# Mutating a minibinder against a Bifidobacterium transposase-family protein

The starting design is an 83-residue minibinder that rests its second and third helices against the target, a transposase IS204/IS1001/IS1096/IS1165 zinc-finger domain-containing protein from Bifidobacterium.

Target sequence, possibly one domain of the protein: MDTTMLFTAALQLVDPWHVTDVEFRDTDAGERELHITIRYGPGSRFHCPEASCPEEARPVHDVRERVWRHLNFFQCKAFIHASVPRVACPEHGVKTVTVPWARPGSGFTLDWLQCIRQSDEGRMT

Starting binder: GLETFRREIERLRRAARTGSTEEKVYILADMMTLRNALMMYKAARGGKEDPEENETLERLSDLIIALLEEVKRAEKAEAAANQ

On binder helix 2, E22, V25, Y26 and L28 cover the target's N-terminal stretch around M1 and L6, while M32 and R35 reach target loop residues F73 and F74. On helix 3, I64, I65 and L68 meet an aromatic patch formed by target F7, F24, F73 and F74. Binder E69 forms a salt bridge with target R32, and binder D62, K72 and E75 add hydrogen bonds.

However plausible, all structures and binding effects here are computed, not measured. Each round mutates the reference, meaning the best design so far.

## Round 1: I64F+E75D

Against the target, I64F+E75D is predicted to perform far worse than the reference. F64 keeps target F73 and F74 and adds F7, but the shorter D75 loses the hydrogen bonds to target T3. The pose shifts, and binder I65 leaves target F73 and F74. Crowding, lost hydrogen bonds or both could be responsible. Neither mutation is kept.

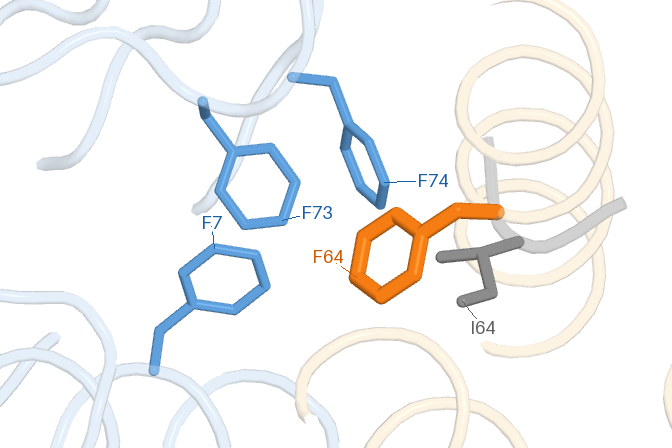
I64F beside target F7, F73 and F74, with the old side chain gray, the new one orange and target residues blue. Each close-up shows one of several predicted models, with close polar atoms joined by dashes; the text follows the consensus of the predictions, so the two can differ.

## Round 2: M40R+I65M

With M40R+I65M introduced, the predicted verdict is little change in binding. Position 40, on helix 2, has no lasting target contact either way. M65 retains target F24, F73 and F74 while giving up Q75 and C76, suggesting that a flexible hydrophobic chain covers the rings adequately. The reference stands.

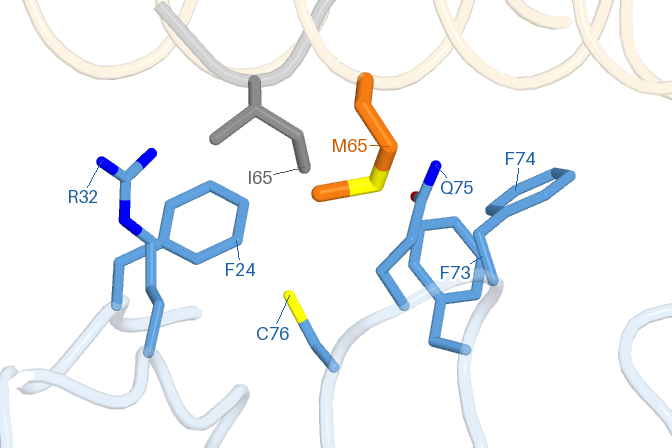
I65M among target F24, R32, F73, F74, Q75 and C76.

## Round 3: L68F

For L68F, the modelled interface binds far worse. The original leucine lies against target F7 and F24, whereas the variant cannot be placed reliably on the target. A rigid ring may be too bulky here, although there are no dependable new contacts to confirm it. L68 stays.

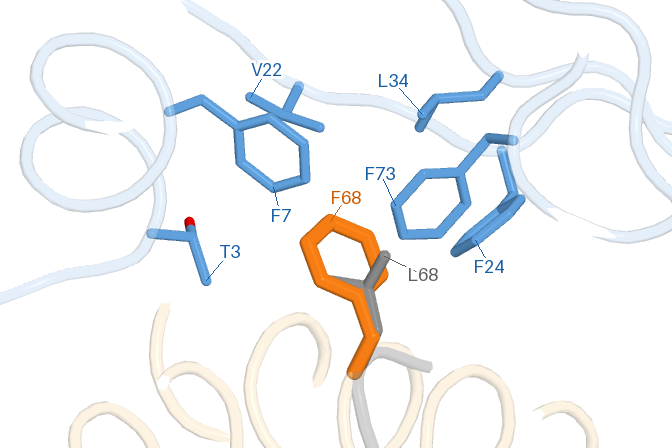
L68F with target T3, F7, V22, F24, L34 and F73.

## Round 4: E22S+Y26M

On evaluation, E22S+Y26M is predicted to bind more strongly than the reference. S22 hydrogen-bonds to the backbone of target M1, as glutamate did, and M26 replaces tyrosine against that same residue. A small neutral side chain may suit the chain end, but the unchanged contacts neither explain the gain nor separate the mutations. Both enter the reference.

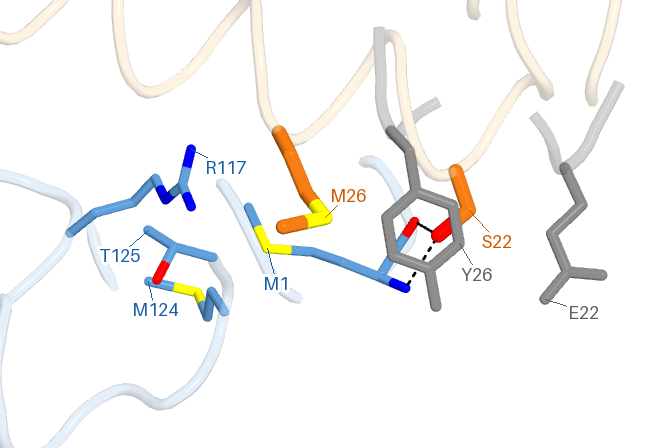
E22S+Y26M with target M1, R117, M124 and T125.

## Round 5: I65Y+E69H

The computed performance of I65Y+E69H falls far below the reference. Y65 gains target F24 and a hydrogen bond to R32, but loses F73 and Q75. H69 still touches target F24 but makes no salt bridge to R32. Binder R35 and D62 also lose their contacts with target F74 and Q75, respectively. The new hydrogen bond apparently cannot offset these losses, and both mutations are dropped.

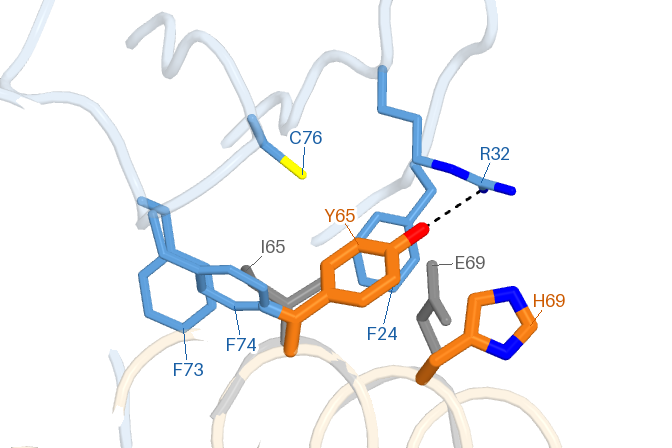
I65Y+E69H near target F24, R32, F73, F74 and C76, with the old binder overlaid on the new pose.

## Round 6: A29Y+N36T

Introducing A29Y+N36T is expected to impair binding. On helix 2, A29 only grazes target M1 and L6, while Y29 presses against L6 and L113. Position 36 brushes target L113 and C115 as either residue. The contacts leave the decline unexplained, and the reference is unchanged.

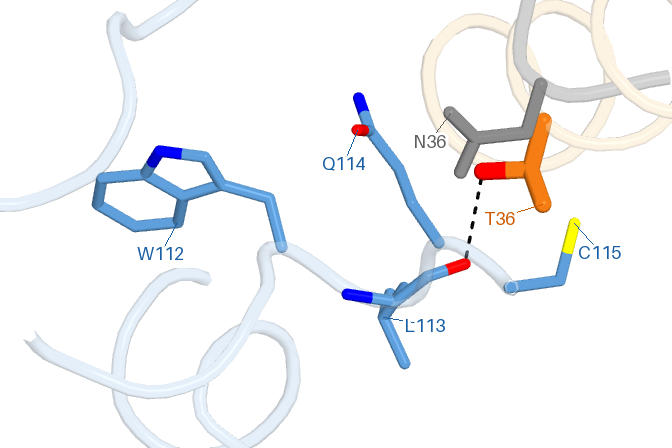
N36T with target W112, L113, Q114 and C115.

## Round 7: D30Q

For D30Q, the interface is predicted to bind about as well as before. Neither residue at this helix 2 position engages the target steadily, which may be why removing the charge matters little. Binder N36 gains contact with target L113 without evident benefit. D30 remains.

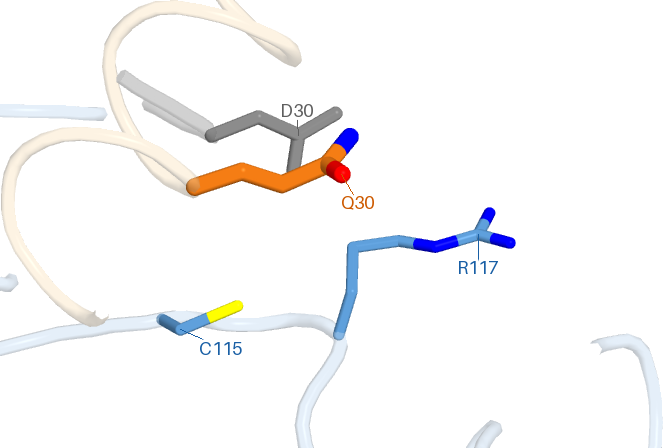
D30Q with target C115 and R117.

## Round 8: S22E+M26G

The S22E+M26G binder evaluates as weaker than the reference in predicted binding. E22 preserves the hydrogen bond to the backbone of target M1, but G26, lacking a side chain, hardly reaches that residue. Lost hydrophobic cover is a plausible cost, though the returning glutamate may contribute. S22 and M26 stay.

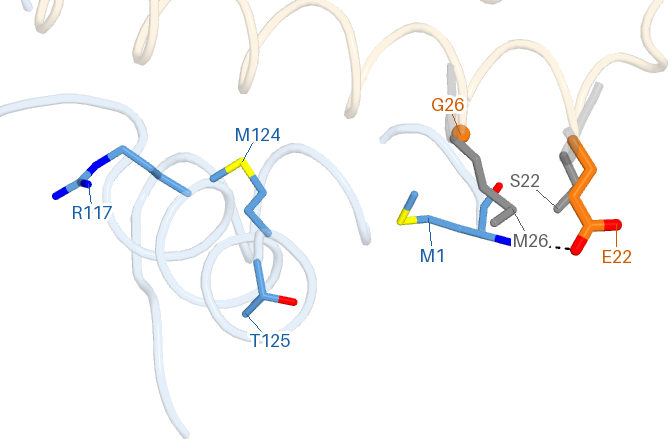
S22E+M26G with target M1, R117, M124 and T125.

## Round 9: K72L

Against the target, K72L is predicted to outperform the reference. Lysine touches target T3 and V22 and hydrogen-bonds to the V22 backbone. Leucine gives up that bond, keeps both neighbours and adds target F24. Binder I65 also trades target Q75 for F24. Covering the nonpolar face of this strand seems worth more than the hydrogen bond. L72 joins the reference.

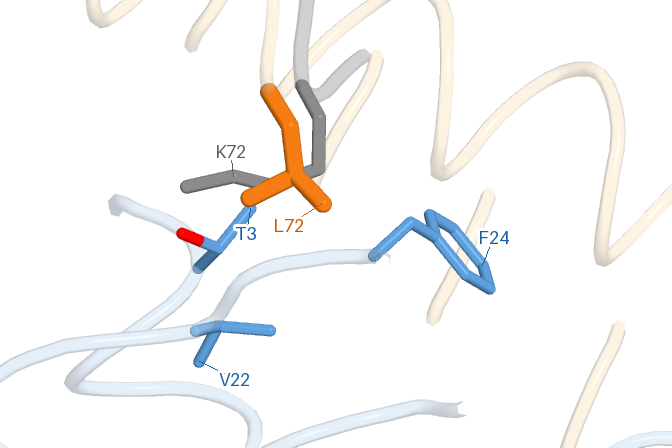
K72L beside target T3, V22 and F24.

## Round 10: V25L+I64V

If V25L+I64V is introduced, predicted binding stays about level. L25 keeps target M1, D2 and T3 but loses L6. The smaller V64 still meets target F73 and F74, and binder M32 picks up F74 too. These modest aliphatic swaps appear tolerated together, but are not carried forward.

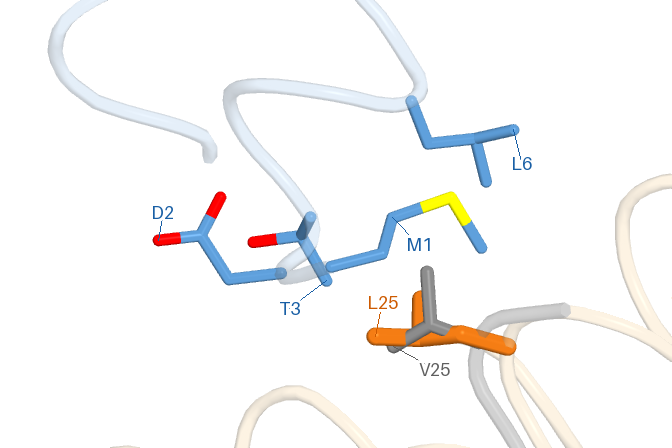
V25L with target M1, D2, T3 and L6.

## Round 11: V71Y

For V71Y, the computed interface binds worse. In the reference, this helix 3 valine only skims target T3, and tyrosine does no more. The ring adds bulk without finding a partner, though the contacts show no clear cause for the loss. V71 is retained.

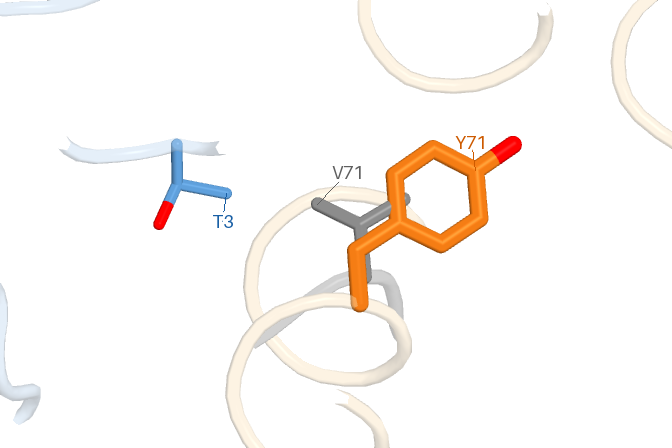
V71Y with target T3.

## Round 12: L28R+L72Y

On evaluation, L28R+L72Y is predicted to bind far more weakly. In the reference, L28 rests on target L6 and L72 covers target T3, V22 and F24. The variant has no trustworthy bound arrangement. Either a charge beside target L6 or a large ring against the strand could be disruptive. Both leucines stay.

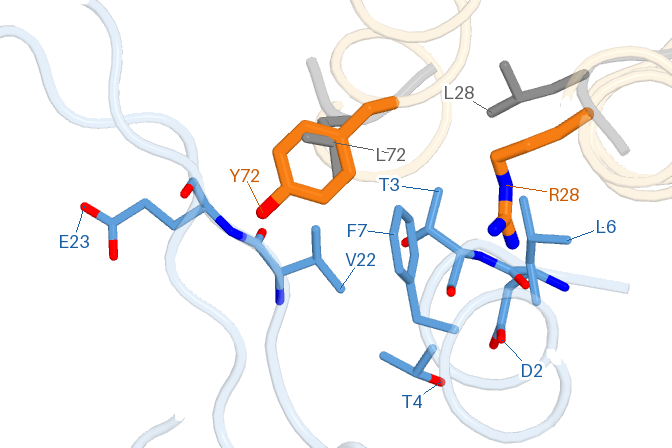
L28R+L72Y overlaid on the earlier design's pose, with target residues including T3, L6, F7 and V22.

## Round 13: M26Y+R35Y

In modelled performance, M26Y+R35Y surpasses the reference. Y26, the starting residue, takes over methionine's contact with target M1. Y35 replaces arginine against target F74, which binder M32 now touches as well. An aromatic neighbour may suit F74 better than a charged one, but neither mutation is tested alone. Both are carried forward.

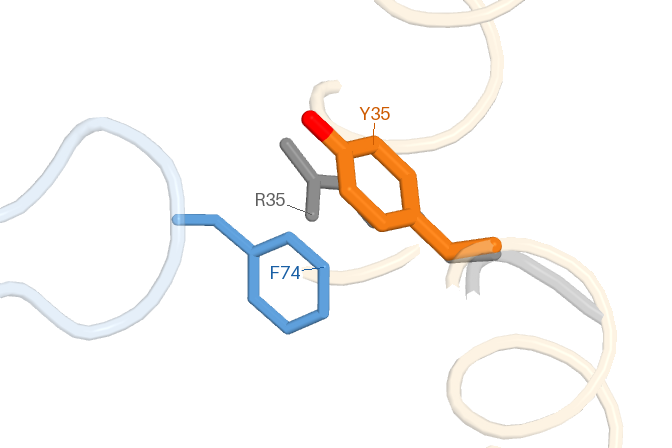
R35Y beside target F74, with the old binder overlaid on the new pose.

## Round 14: L68F

Introducing L68F into the current reference is predicted to impair binding severely. Leucine meets target F7, F24 and F73, and phenylalanine extends that reach to T3, V22 and L34. Binder I65 also gains target F74. Taken with round 3, the added contacts may reflect crowding more than a good fit. L68 stays.

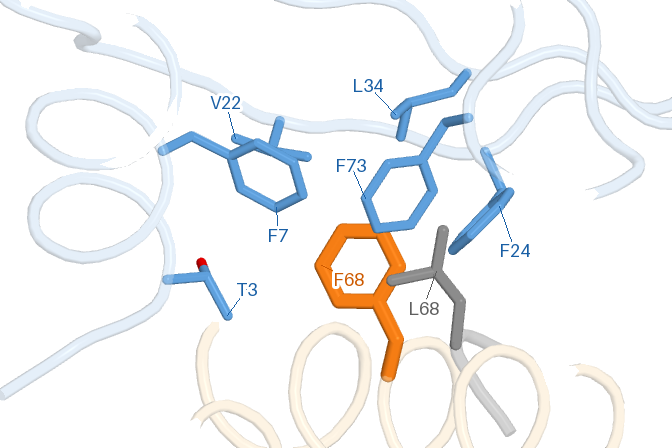
L68F amid target T3, F7, V22, F24, L34 and F73.

## Round 15: E53I+N54D

For E53I+N54D, the modelled interface binds much like the reference. Both positions lie early in helix 3 and make no persistent target contact before or after, which probably explains the indifference to their charge. The mutations are not kept.

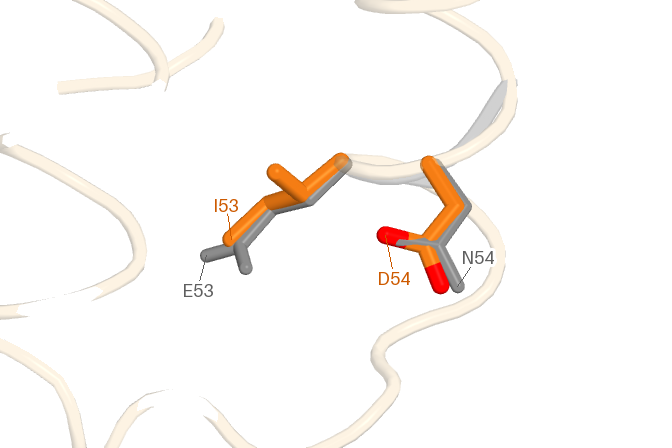
E53I+N54D with the old binder overlaid on the new pose and no target residue close enough to draw.

## Round 16: L68A+E69G

Evaluation of L68A+E69G gives weaker predicted binding. A68 keeps target F24 but loses F7 and F73. G69 forfeits the salt bridge and scarcely reaches target F24 or R32. The pose shifts, with binder I65 gaining target F74. An underfilled aromatic patch and the missing charge pair could each contribute. The reference holds.

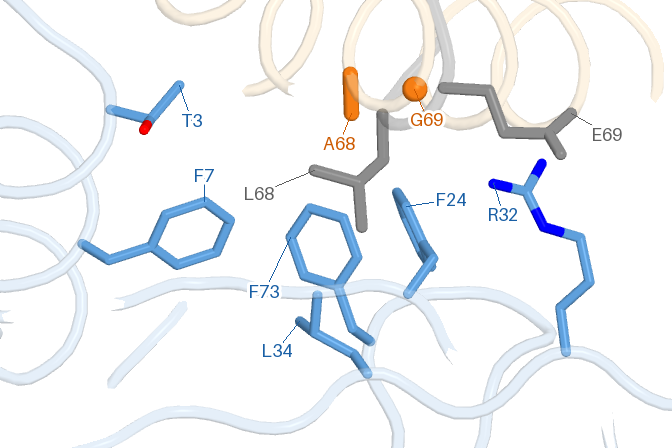
L68A+E69G with target T3, F7, F24, R32, L34 and F73.

## Round 17: L68K+E75I

Against the target, L68K+E75I is predicted to fare far worse than the reference. No reliable placement emerges, so any explanation rests on the old contacts. K68 would bring a charge among target F7, F24 and F73, and the I75 side chain cannot reproduce glutamate's hydrogen bonds to target T3. Neither is adopted.

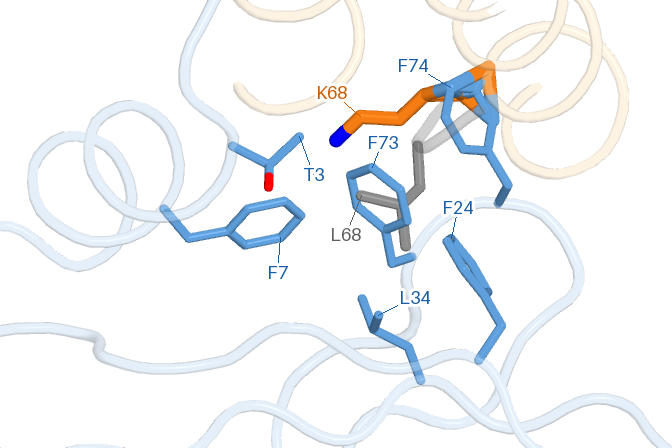
L68K with target T3, F7, F24, L34, F73 and F74.

## Round 18: L28E+L72I

With L28E+L72I, the expected verdict is a large loss of binding. The leucines contact target L6 and target T3, V22 and F24, respectively, while the variant's position is uncertain. As in round 12, a charge at position 28 is suspect, but position 72 again changes with it, and isoleucine's different branching may matter. Both mutations are dropped.

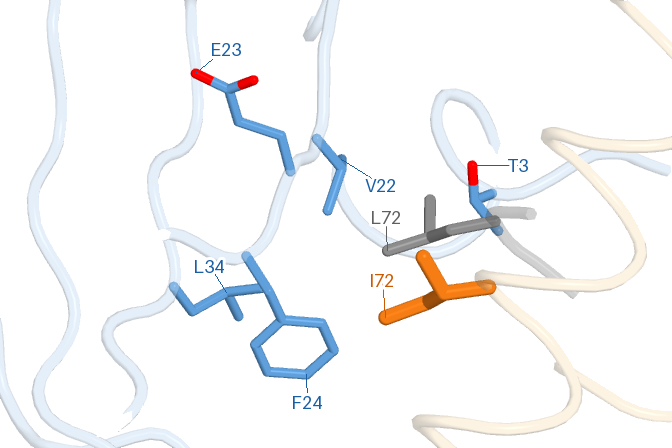
L72I overlaid on the earlier design's pose, with target T3, V22, E23, F24 and L34.

## The resulting design: E22S+R35Y+K72L

The best design overall comes from round 13. With position 26 back to tyrosine, it differs from the start by E22S+R35Y+K72L. It ranks far above the start in predicted binding, and its interface is modelled with confidence.

Final binder: GLETFRREIERLRRAARTGSTSEKVYILADMMTLYNALMMYKAARGGKEDPEENETLERLSDLIIALLEEVLRAEKAEAAANQ

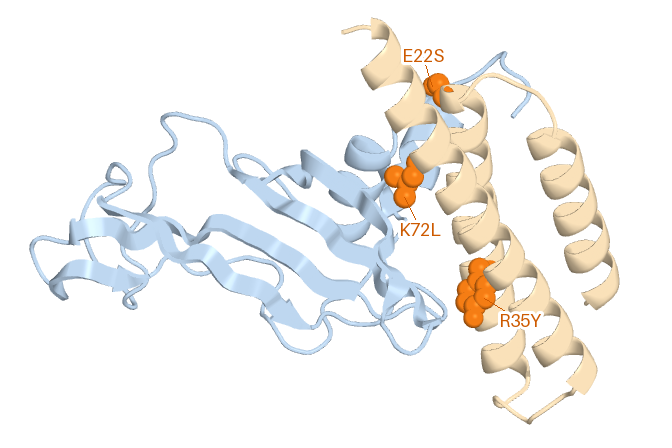
The whole final complex, with the target pale blue, the binder pale orange and the side chains that differ from the start as orange spheres.

## What this target wants from a binder

The predictions favor medium-sized aliphatic side chains along binder helix 3, where I64, I65, L68 and L72 cover target F7, V22, F24, F73 and F74. Single mutations support leucine over phenylalanine at 68 and over lysine at 72. Valine at 64 and methionine at 65 appear tolerated.

On helix 2, they favor hydrophobic V25, Y26 and L28 over target M1 and L6, with binder M32 and Y35 against the loop carrying target F74. Binder S22 and Y35 each belong to an improved variant, though neither is isolated.

Around this core, the favored design keeps hydrogen bonds from binder S22, D62 and E75 to target M1, Q75 and T3, respectively. Binder E69 and K76 form salt bridges with target R32 and D21.

The predictions argue most directly against aromatic bulk at binder positions 68 and 71. Paired mutations also caution against rings at 29, 64, 65 and 72, charges at 28 and 68, very small residues at 26 and 68, and replacing the glutamates at 69 and 75. Changes away from the interface, at 30, 40, 53 and 54, offer little predicted benefit.